# Reshaping an antibody against a Sphingobacterium barstar-family protein

The target was a barstar-family protein from an unclassified Sphingobacterium, possibly one domain of a longer chain. The binder was an antibody Fv, numbered here sequentially along each chain.

Target sequence: MKKEIIIDGFAIHNKKSLFEEINRAFMSEEDWEIGESLDAINDILYGGVGTIKGNEPIRLVWKNFEANSELFGLEFTANYYKEKLMHPEVFDTENIQTLLDQLANGKGQTYMDIISEIIAEHPNIELVKA

Starting antibody: VH: QVQLVQSGAEVKKPGSSVKVSCKASGYNILYRSIHWVRQAPGQGLEWMGWILVFFNNKQYNEKFKGRVTITADKSTSTAYMELSSLRSEDTAVYYCARGYGYFDYWGQGTTVTVSS VL: DIQMTQSPSSLSASVGDRVTITCKASQNIGKGLAWYQQKPGKAPKSLISSASNLQSGVPSRFSGSGSGTDFTLTISSLQPEDFATYFCQQYAGRDDTFGQGTKVEIK

Backbone model:
Amino acid sequence: MKKEIIIDGFAIHNKKSLFEEINRAFMSEEDWEIGESLDAINDILYGGVGTIKGNEPIRLVWKNFEANSELFGLEFTANYYKEKLMHPEVFDTENIQTLLDQLANGKGQTYMDIISEIIAEHPNIELVKA
Amino acid sequence: QVQLVQSGAEVKKPGSSVKVSCKASGYNILYRSIHWVRQAPGQGLEWMGWILVFFNNKQYNEKFKGRVTITADKSTSTAYMELSSLRSEDTAVYYCARGYGYFDYWGQGTTVTVSS
Amino acid sequence: DIQMTQSPSSLSASVGDRVTITCKASQNIGKGLAWYQQKPGKAPKSLISSASNLQSGVPSRFSGSGSGTDFTLTISSLQPEDFATYFCQQYAGRDDTFGQGTKVEIK
């Protein structure tokens, strides 16, 4: 029987609540929380931290997935990159502009597309979009 | 659920034009591209172009440039593909597909037959 | 345009067989490749994106591999419902292009 982990997408309304739900779903057994980054999500999915142990088979049920994909879709991702463009002292703005241009040309990934690909890179995890 | 429902089959004469509709439901068409792909009888798939409403951007396969027009109406959640100056070689099933890179949902297809 | 060449154009196999289908790109497309299944009279269905990423609801007997120019779709144990035509698609270039398709017939 596969271990089932549920992401309650009805509780997700912004980036903060996304990571709050990820922490609830994966880190409830820990005394600490991951930061709000895509790298931190990937680290959880490798196991050894949180509720995933090693390469055990996981059925990950993401409720309200389509609405969450729209929430973290083109508009969110475009704004995410535009904010980074305002800080050339921190970010490689040439690279960020390339990513924004790719979004506009239908070749880029939304924030949710990136999360979905991170999950897909873990063959022990079956994503169920609900 | 995400669904793409296309307009019905068309029979056209050479030299005329056809406009196929694709009504999207279950998501906001603003945020995903709509692509048009055709399949001639017994043949493979041929990409025609796309529209991305959020950026007001379109792109067409050069093979069809000048004959194809892709539009969308956000208020009715409907995309359109119009192919002009029809030839017998344009006889095909025309699909709309939702994508961003690859295509995750497809319409049921619209058969367009061009014959004199 | 990036040309996509599929092989074979058709094959016959028995239930339980391992089936492989290859797709070759005319230039490096990285992992910008998807696989589709199409049954007679139906629209295509997405199986795999990014060369190897299995789509939700697709049986685990389907797998994809490859990068650059050479790609493979594998069905590890063919089932009766897998009778279909399979297409690859590159989405790395300006225009999308498809392979010509591979018809899989069940003996």

The site spanned two stretches of the target, roughly Glu70 to Lys82 and Leu100 to Asp113, each combining helix and loop. All structures and binding outcomes here were computed, and none was measured. Each variant was built from and compared with the parent, the best design up to that point.

## Heavy chain: phenylalanines for Tyr27 and Tyr31, alanine for Arg98

The first variant had phenylalanine in place of heavy-chain Tyr27 and Tyr31, and alanine in place of Arg98. On the target, Tyr27 had rested against Glu66, Arg98 had formed a salt bridge with it, and Tyr31 had touched Glu70 and hydrogen-bonded to Glu75.

With these changes, predicted binding got worse, and no reliable pose emerged. Losing polar partners for the target's glutamates may have mattered, but the three effects could not be separated. The parent stayed.

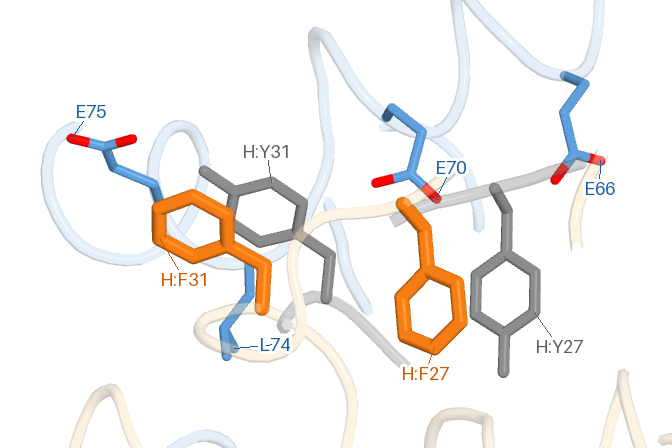
Phenylalanines at heavy-chain 27 and 31 near target Glu66, Glu70 and Glu75, with old side chains gray, new ones orange and target residues blue. These views use one predicted model apiece and draw its polar contacts as dashes; the discussion ignores those that don't recur across predictions.

## Aspartate for heavy-chain Tyr31, leucine for Phe55, threonine for light-chain Gly93

Aspartate went in place of heavy-chain Tyr31, leucine in place of heavy-chain Phe55, and threonine in place of light-chain Gly93. Tyr31 had met the target's Glu70 and Glu75, Phe55 had covered its Leu74, Leu103 and Ala104, and Gly93's backbone had hydrogen-bonded to its Lys107.

Predicted affinity was far lower than the parent's, and the variant was dropped. Its placement was uncertain, though an aspartate beside two glutamates plausibly added repulsion.

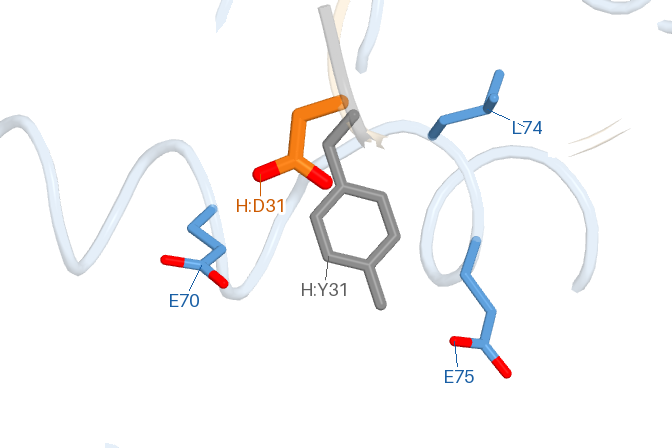
Aspartate at heavy-chain 31 with target Glu70, Leu74 and Glu75.

## Heavy chain: leucine for Phe55, arginine for Tyr100

Leucine in place of heavy-chain Phe55 came with arginine in place of Tyr100. Both rings had lain against the target's Leu74 and Leu103. Tyr100 had also hydrogen-bonded to the Leu103 backbone and touched Gly106, Gly108 and Gln109.

Compared with the parent, the pair produced much looser predicted binding, without a dependable pose, and was discarded. Stripping two rings from one hydrophobic patch was the likely cost.

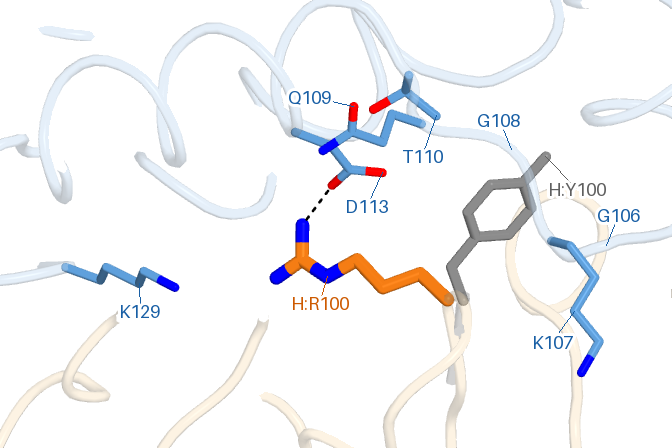
Arginine at heavy-chain 100 near target Gly106 through Thr110 and Asp113.

## Heavy chain: serine for Trp50

This variant carried only serine in place of heavy-chain Trp50, which had leaned on the target's Asn105.

After the change, the antibody showed a large loss in predicted affinity and no trustworthy pose. That one contact hardly explained it, so the bulky indole may also have supported neighboring binding loops. Trp50 was kept.

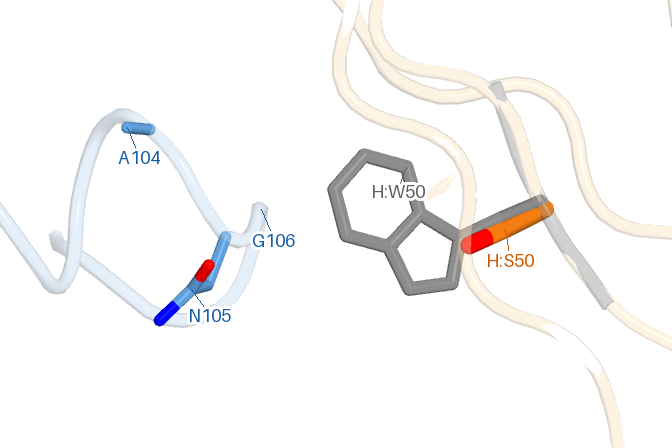
Serine at heavy-chain 50 with target Ala104, Asn105 and Gly106.

## Heavy chain: leucine for Tyr31, serine for Tyr100

Next came leucine in place of heavy-chain Tyr31, neighbor of the target's Glu70 and Glu75, and serine in place of Tyr100, which had spanned the target's leucine pair and glycine-rich loop.

The predicted verdict was a large loss, and the parent stood. No convincing complex formed, but serine was probably too small to replace the ring, and leucine offered the glutamates no hydrogen bond.

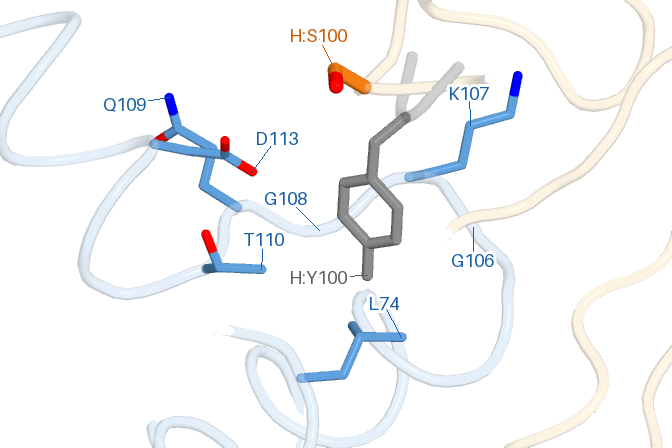
Serine at heavy-chain 100 near target Leu74, Gly106 and Gly108.

## Heavy chain: glycine for Tyr27, phenylalanine for Tyr31

Glycine in place of heavy-chain Tyr27 accompanied phenylalanine in place of Tyr31. The former tyrosine had touched the target's Glu66, and the latter its Glu70 and Glu75.

Bearing both changes, the antibody was predicted to bind about as strongly as the parent, which was retained. Gly27 only grazed the target's Glu70, while Phe31 stayed against it without the Glu75 hydrogen bond. Neither the ring at 27 nor the hydroxyl at 31 seemed essential, although new contacts from heavy-chain Leu52 and light-chain Tyr91 may have compensated.

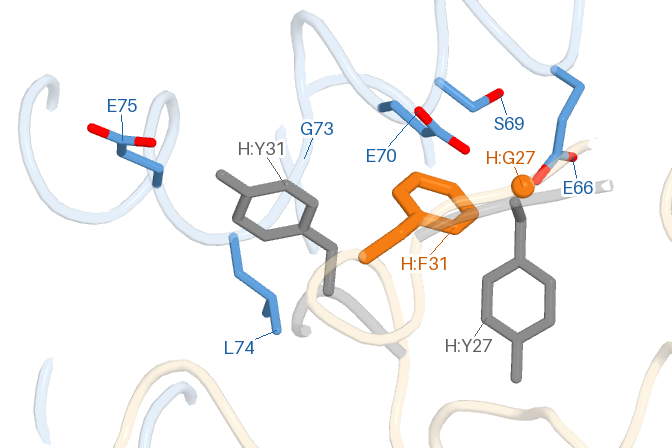
Glycine at heavy-chain 27 and phenylalanine at 31 near target Glu66, Glu70 and Glu75.

## Heavy chain: leucine for Phe54

The lone change was leucine in place of heavy-chain Phe54, which had sat against the target's Leu74 and Glu75.

When it came to predicted binding, this variant was far worse, with no settled pose, so Phe54 remained. Leucine is also hydrophobic, which suggested that the ring's size or flat shape mattered.

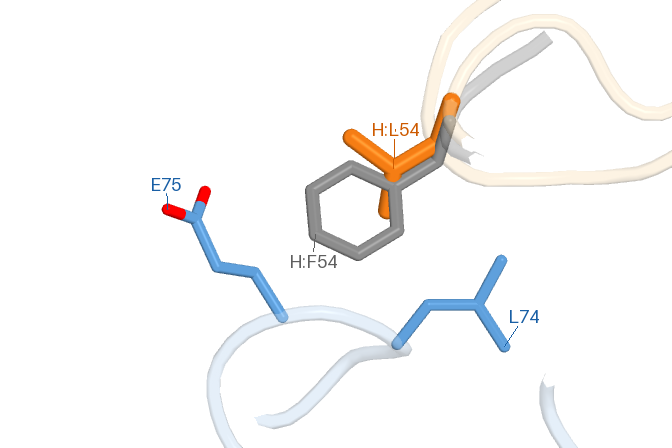
Leucine at heavy-chain 54 with target Leu74 and Glu75.

## Heavy chain: asparagine for Tyr31, tyrosine for Arg32, phenylalanine for Tyr100

This variant put asparagine in place of heavy-chain Tyr31, tyrosine in place of Arg32, and phenylalanine in place of Tyr100. On the target, Tyr31 had engaged Glu70 and Glu75, Arg32 had salt-bridged to Asp113, and Tyr100's contacts had included a hydrogen bond to the Leu103 backbone.

Predicted affinity was higher than the parent's, and all three changes were carried forward. Asn31 hydrogen-bonded to the target's Glu70 and the backbone of Glu75. Tyr32 brushed Ser69 and Glu70, giving up the salt bridge. Phe100 lost its hydrogen bond but still covered Leu74, Leu103, Gly106 and Gly108. A compact amide plausibly suited the acidic patch and a plain ring the leucines, though no change was tested alone.

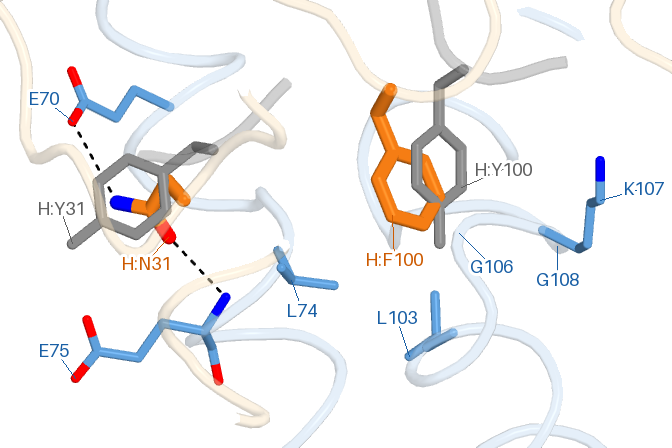
Asparagine at heavy-chain 31 and phenylalanine at 100 with target Glu70, Leu74, Glu75 and Leu103.

## Heavy chain: isoleucine for Phe103

Isoleucine went in place of heavy-chain Phe103, a CDR-H3 residue with no lasting target contact.

Relative to the parent, it produced tighter predicted binding and was adopted. Ile103 also stayed clear of the target, but heavy-chain Trp50 now reached the target's Gly106. The benefit was presumably indirect, perhaps through repacking beneath the loops.

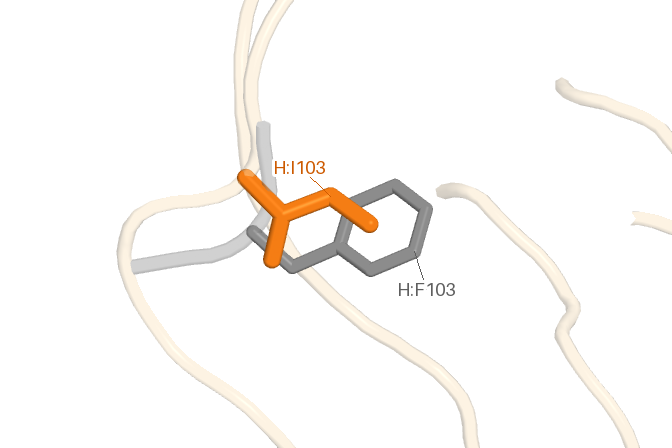
Isoleucine at heavy-chain 103, with no target residue close enough to draw.

## Heavy chain: glutamine for Gly99

Glutamine was tried in place of heavy-chain Gly99, which likewise had no steady hold on the target.

Afterward, predicted affinity was roughly level with the parent's, and glycine was kept. Gln99 made no lasting contact itself. Heavy-chain Asn28 and Leu30 picked up the target's Glu75, while the salt bridge from heavy-chain Arg98 to target Glu66 was among the losses. These shifts may have canceled out.

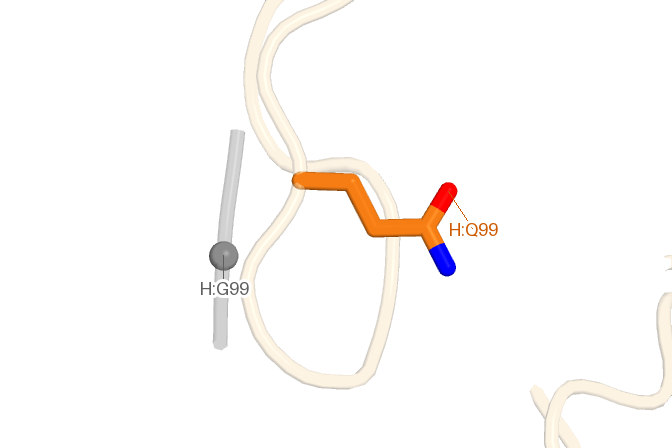
Glutamine at heavy-chain 99, with no target residue close enough to draw.

## Heavy chain: tyrosine for Asn31, lysine for Phe100

Tyrosine returned in place of heavy-chain Asn31, alongside lysine in place of Phe100. Asn31 had hydrogen-bonded to the target's Glu70 and Glu75, and Phe100 had covered its Leu74, Leu103, Gly106, Lys107 and Thr110.

The computed verdict was a large loss, leaving the parent in place. Tyr31 touched the target's Glu70 and Leu74 and hydrogen-bonded to Glu75. Lys100 traded the ring's packing for a salt bridge to Asp113. Since Tyr31 had been tolerated earlier, lysine was the likelier cause: an exposed ion pair seldom repays lost hydrophobic burial.

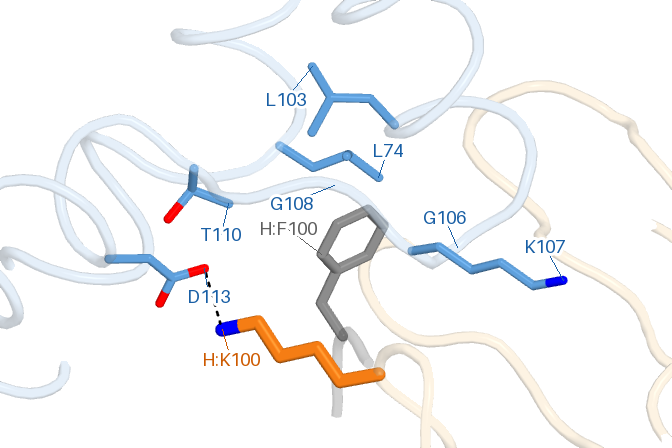
Lysine at heavy-chain 100 with target Leu74, Leu103 and Asp113.

## Light chain: tyrosine for Ala92

This variant had tyrosine in place of light-chain Ala92, which had only skimmed the target's Lys107.

Carrying it, the antibody was predicted to bind with essentially unchanged strength. Tyr92 made the same glancing contact, so its ring apparently found nothing useful to cover. Alanine stayed.

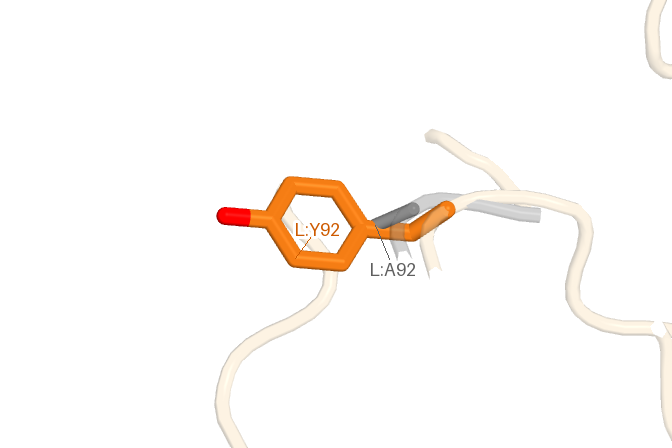
Tyrosine at light-chain 92, with no target residue close enough to draw.

## Alanine for heavy-chain Leu52, tyrosines for Phe55 and light-chain Arg94

Alanine went in place of heavy-chain Leu52, with tyrosine in place of both heavy-chain Phe55 and light-chain Arg94. Leu52 and Phe55 had shared the target's Leu74 and Ala104, with Phe55 also reaching Leu100 and Leu103. Arg94 had grazed its Lys107.

Here, predicted binding got far worse, no pose could be trusted, and the variant was dropped. Alanine may have left a gap, or the hydroxyl at 55 may have been unwelcome among leucines.

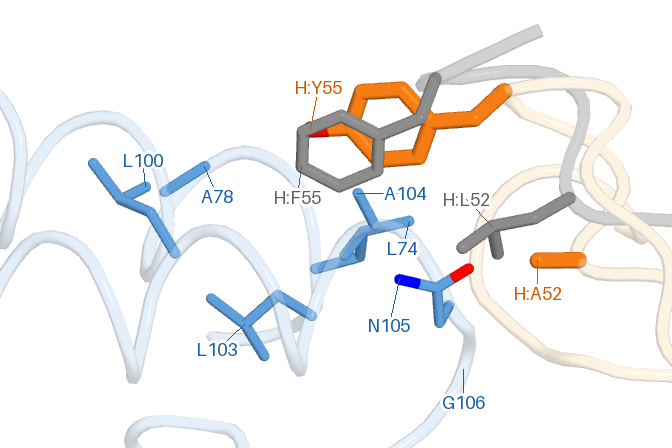
Alanine at heavy-chain 52 and tyrosine at 55 near target Leu74, Leu100, Leu103 and Ala104.

## Aspartate for heavy-chain Tyr32, arginine for light-chain Leu54

Aspartate in place of heavy-chain Tyr32 was paired with arginine in place of light-chain Leu54. Tyr32 had by now settled against the target's Glu70, and Leu54's backbone had hydrogen-bonded to its Lys129.

Expected affinity fell far below the parent's, and neither change was kept. With no reliable pose the cause was uncertain, but each placed a charge near a like charge on the target.

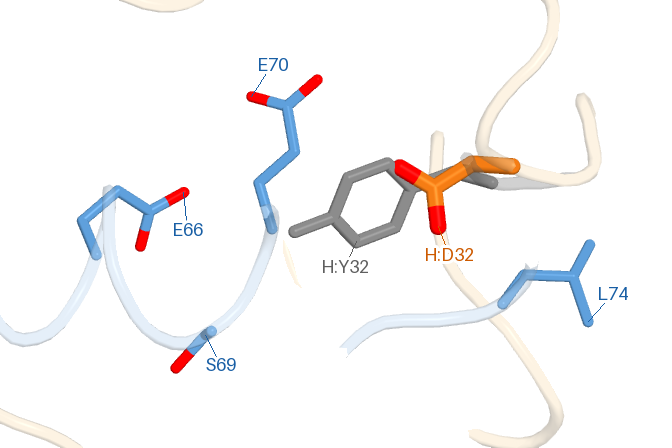
Aspartate at heavy-chain 32, laid onto the parent's pose, near target Glu66, Ser69 and Glu70.

## Heavy chain: tryptophan for Leu30, histidine for Leu52, tyrosine for Phe54

This variant put tryptophan in place of heavy-chain Leu30, histidine in place of Leu52, and tyrosine in place of Phe54. On the target, Leu30 had brushed Leu74, Leu52 had pressed against Leu74 and Ala104, and Phe54 had lain on Glu75 and Ala78.

Against the parent, the trio produced much looser modelled binding and was set aside. Trp30 and His52 made only faint contacts, Tyr54 shifted from the target's Ala78 to Leu74, and heavy-chain Asn31 lost its bond to the Glu75 backbone. Bulkier or more polar groups seemed to fit poorly around Leu74.

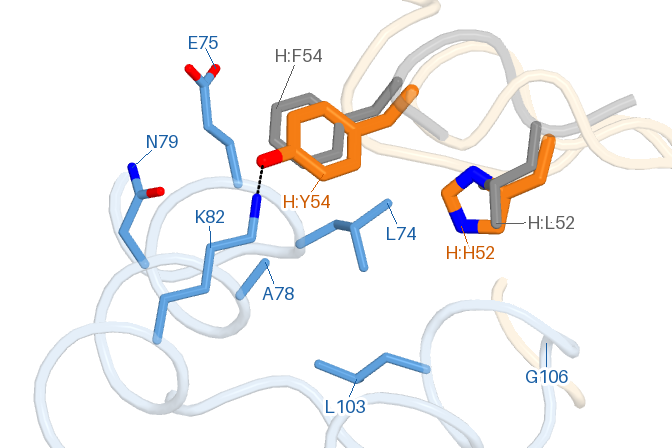
Histidine at heavy-chain 52 and tyrosine at 54 near target Leu74, Glu75, Ala78 and Leu103.

## Heavy chain: tryptophan for Phe55

Tryptophan was tested in place of heavy-chain Phe55, which had nestled among the target's Leu74, Leu100, Leu103 and Ala104.

After this change, the antibody showed a loss in predicted affinity, so phenylalanine stayed. Trp55 gained the target's Ala78 but lost Leu100, while heavy-chain Phe54 moved off Ala78. The larger ring probably crowded its neighbor.

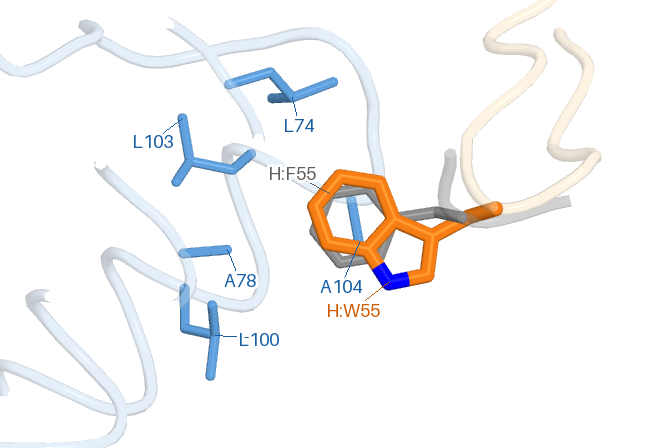
Tryptophan at heavy-chain 55 with target Leu74, Ala78, Leu100, Leu103 and Ala104.

## Methionine for heavy-chain Leu52, threonine for light-chain Arg94

Methionine in place of heavy-chain Leu52 came with threonine in place of light-chain Arg94. Leu52 had contacted the target's Leu74 and Ala104, while Arg94 had scarcely reached its Lys107.

The predicted verdict was a gain, and both changes were kept. Met52 lay against the target's Leu74 and Gly106, and Thr94 made no lasting contact. Heavy-chain Asn28 and Leu30 engaged the target's Glu75, though a few other contacts lapsed. Flexible methionine may have fitted better, or removing a positive charge near Lys107 may have helped.

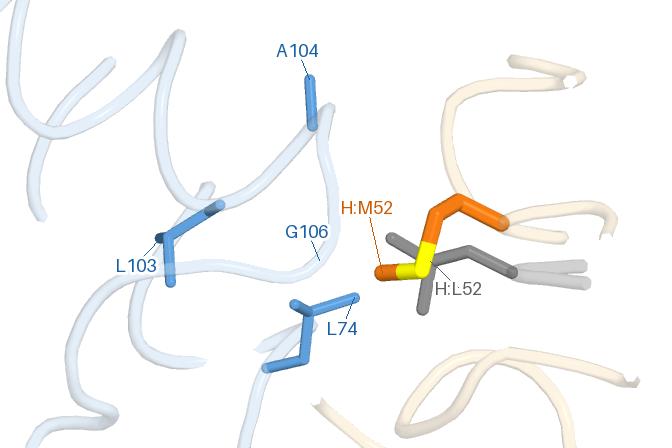
Methionine at heavy-chain 52 with target Leu74, Leu103, Ala104 and Gly106.

## The resulting design and what the target favors

That last variant was the best overall, predicted to bind far better than the starting antibody, with moderate confidence in its interface. It carried heavy-chain Asn31, Tyr32, Met52, Phe100 and Ile103, plus light-chain Thr94.

Final antibody: VH: QVQLVQSGAEVKKPGSSVKVSCKASGYNILNYSIHWVRQAPGQGLEWMGWIMVFFNNKQYNEKFKGRVTITADKSTSTAYMELSSLRSEDTAVYYCARGFGYIDYWGQGTTVTVSS VL: DIQMTQSPSSLSASVGDRVTITCKASQNIGKGLAWYQQKPGKAPKSLISSASNLQSGVPSRFSGSGSGTDFTLTISSLQPEDFATYFCQQYAGTDDTFGQGTKVEIK

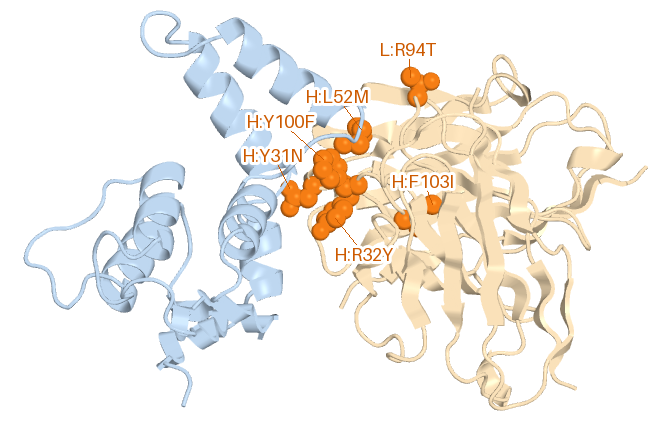
The whole final complex, with the target pale blue, the antibody pale orange and changed side chains as orange spheres.

The predictions favored a hydrophobic cluster over the target's Leu74, Ala78, Leu103 and Ala104: phenylalanines at heavy-chain 54, 55 and 100, with methionine at 52. Heavy-chain Trp50 was worth preserving beside the target's Asn105, as was isoleucine away from the interface at heavy-chain 103.

Around that core, they favored neutral hydrogen-bonding groups. Heavy-chain Asn28, Asn31 and Tyr32 served the target's Glu70 and Glu75, heavy-chain Asn57 met its Ala104 and Asn105, and the backbone of light-chain 91 to 93 held its Lys107.

The predictions argued against shrinking heavy-chain Trp50 or Phe54 and against enlarging Phe55. Less certainly, because these changes came in combinations, they disfavored acids at heavy-chain 31 or 32, small or polar residues at 52, and giving up the ring at 100, even for a salt bridge.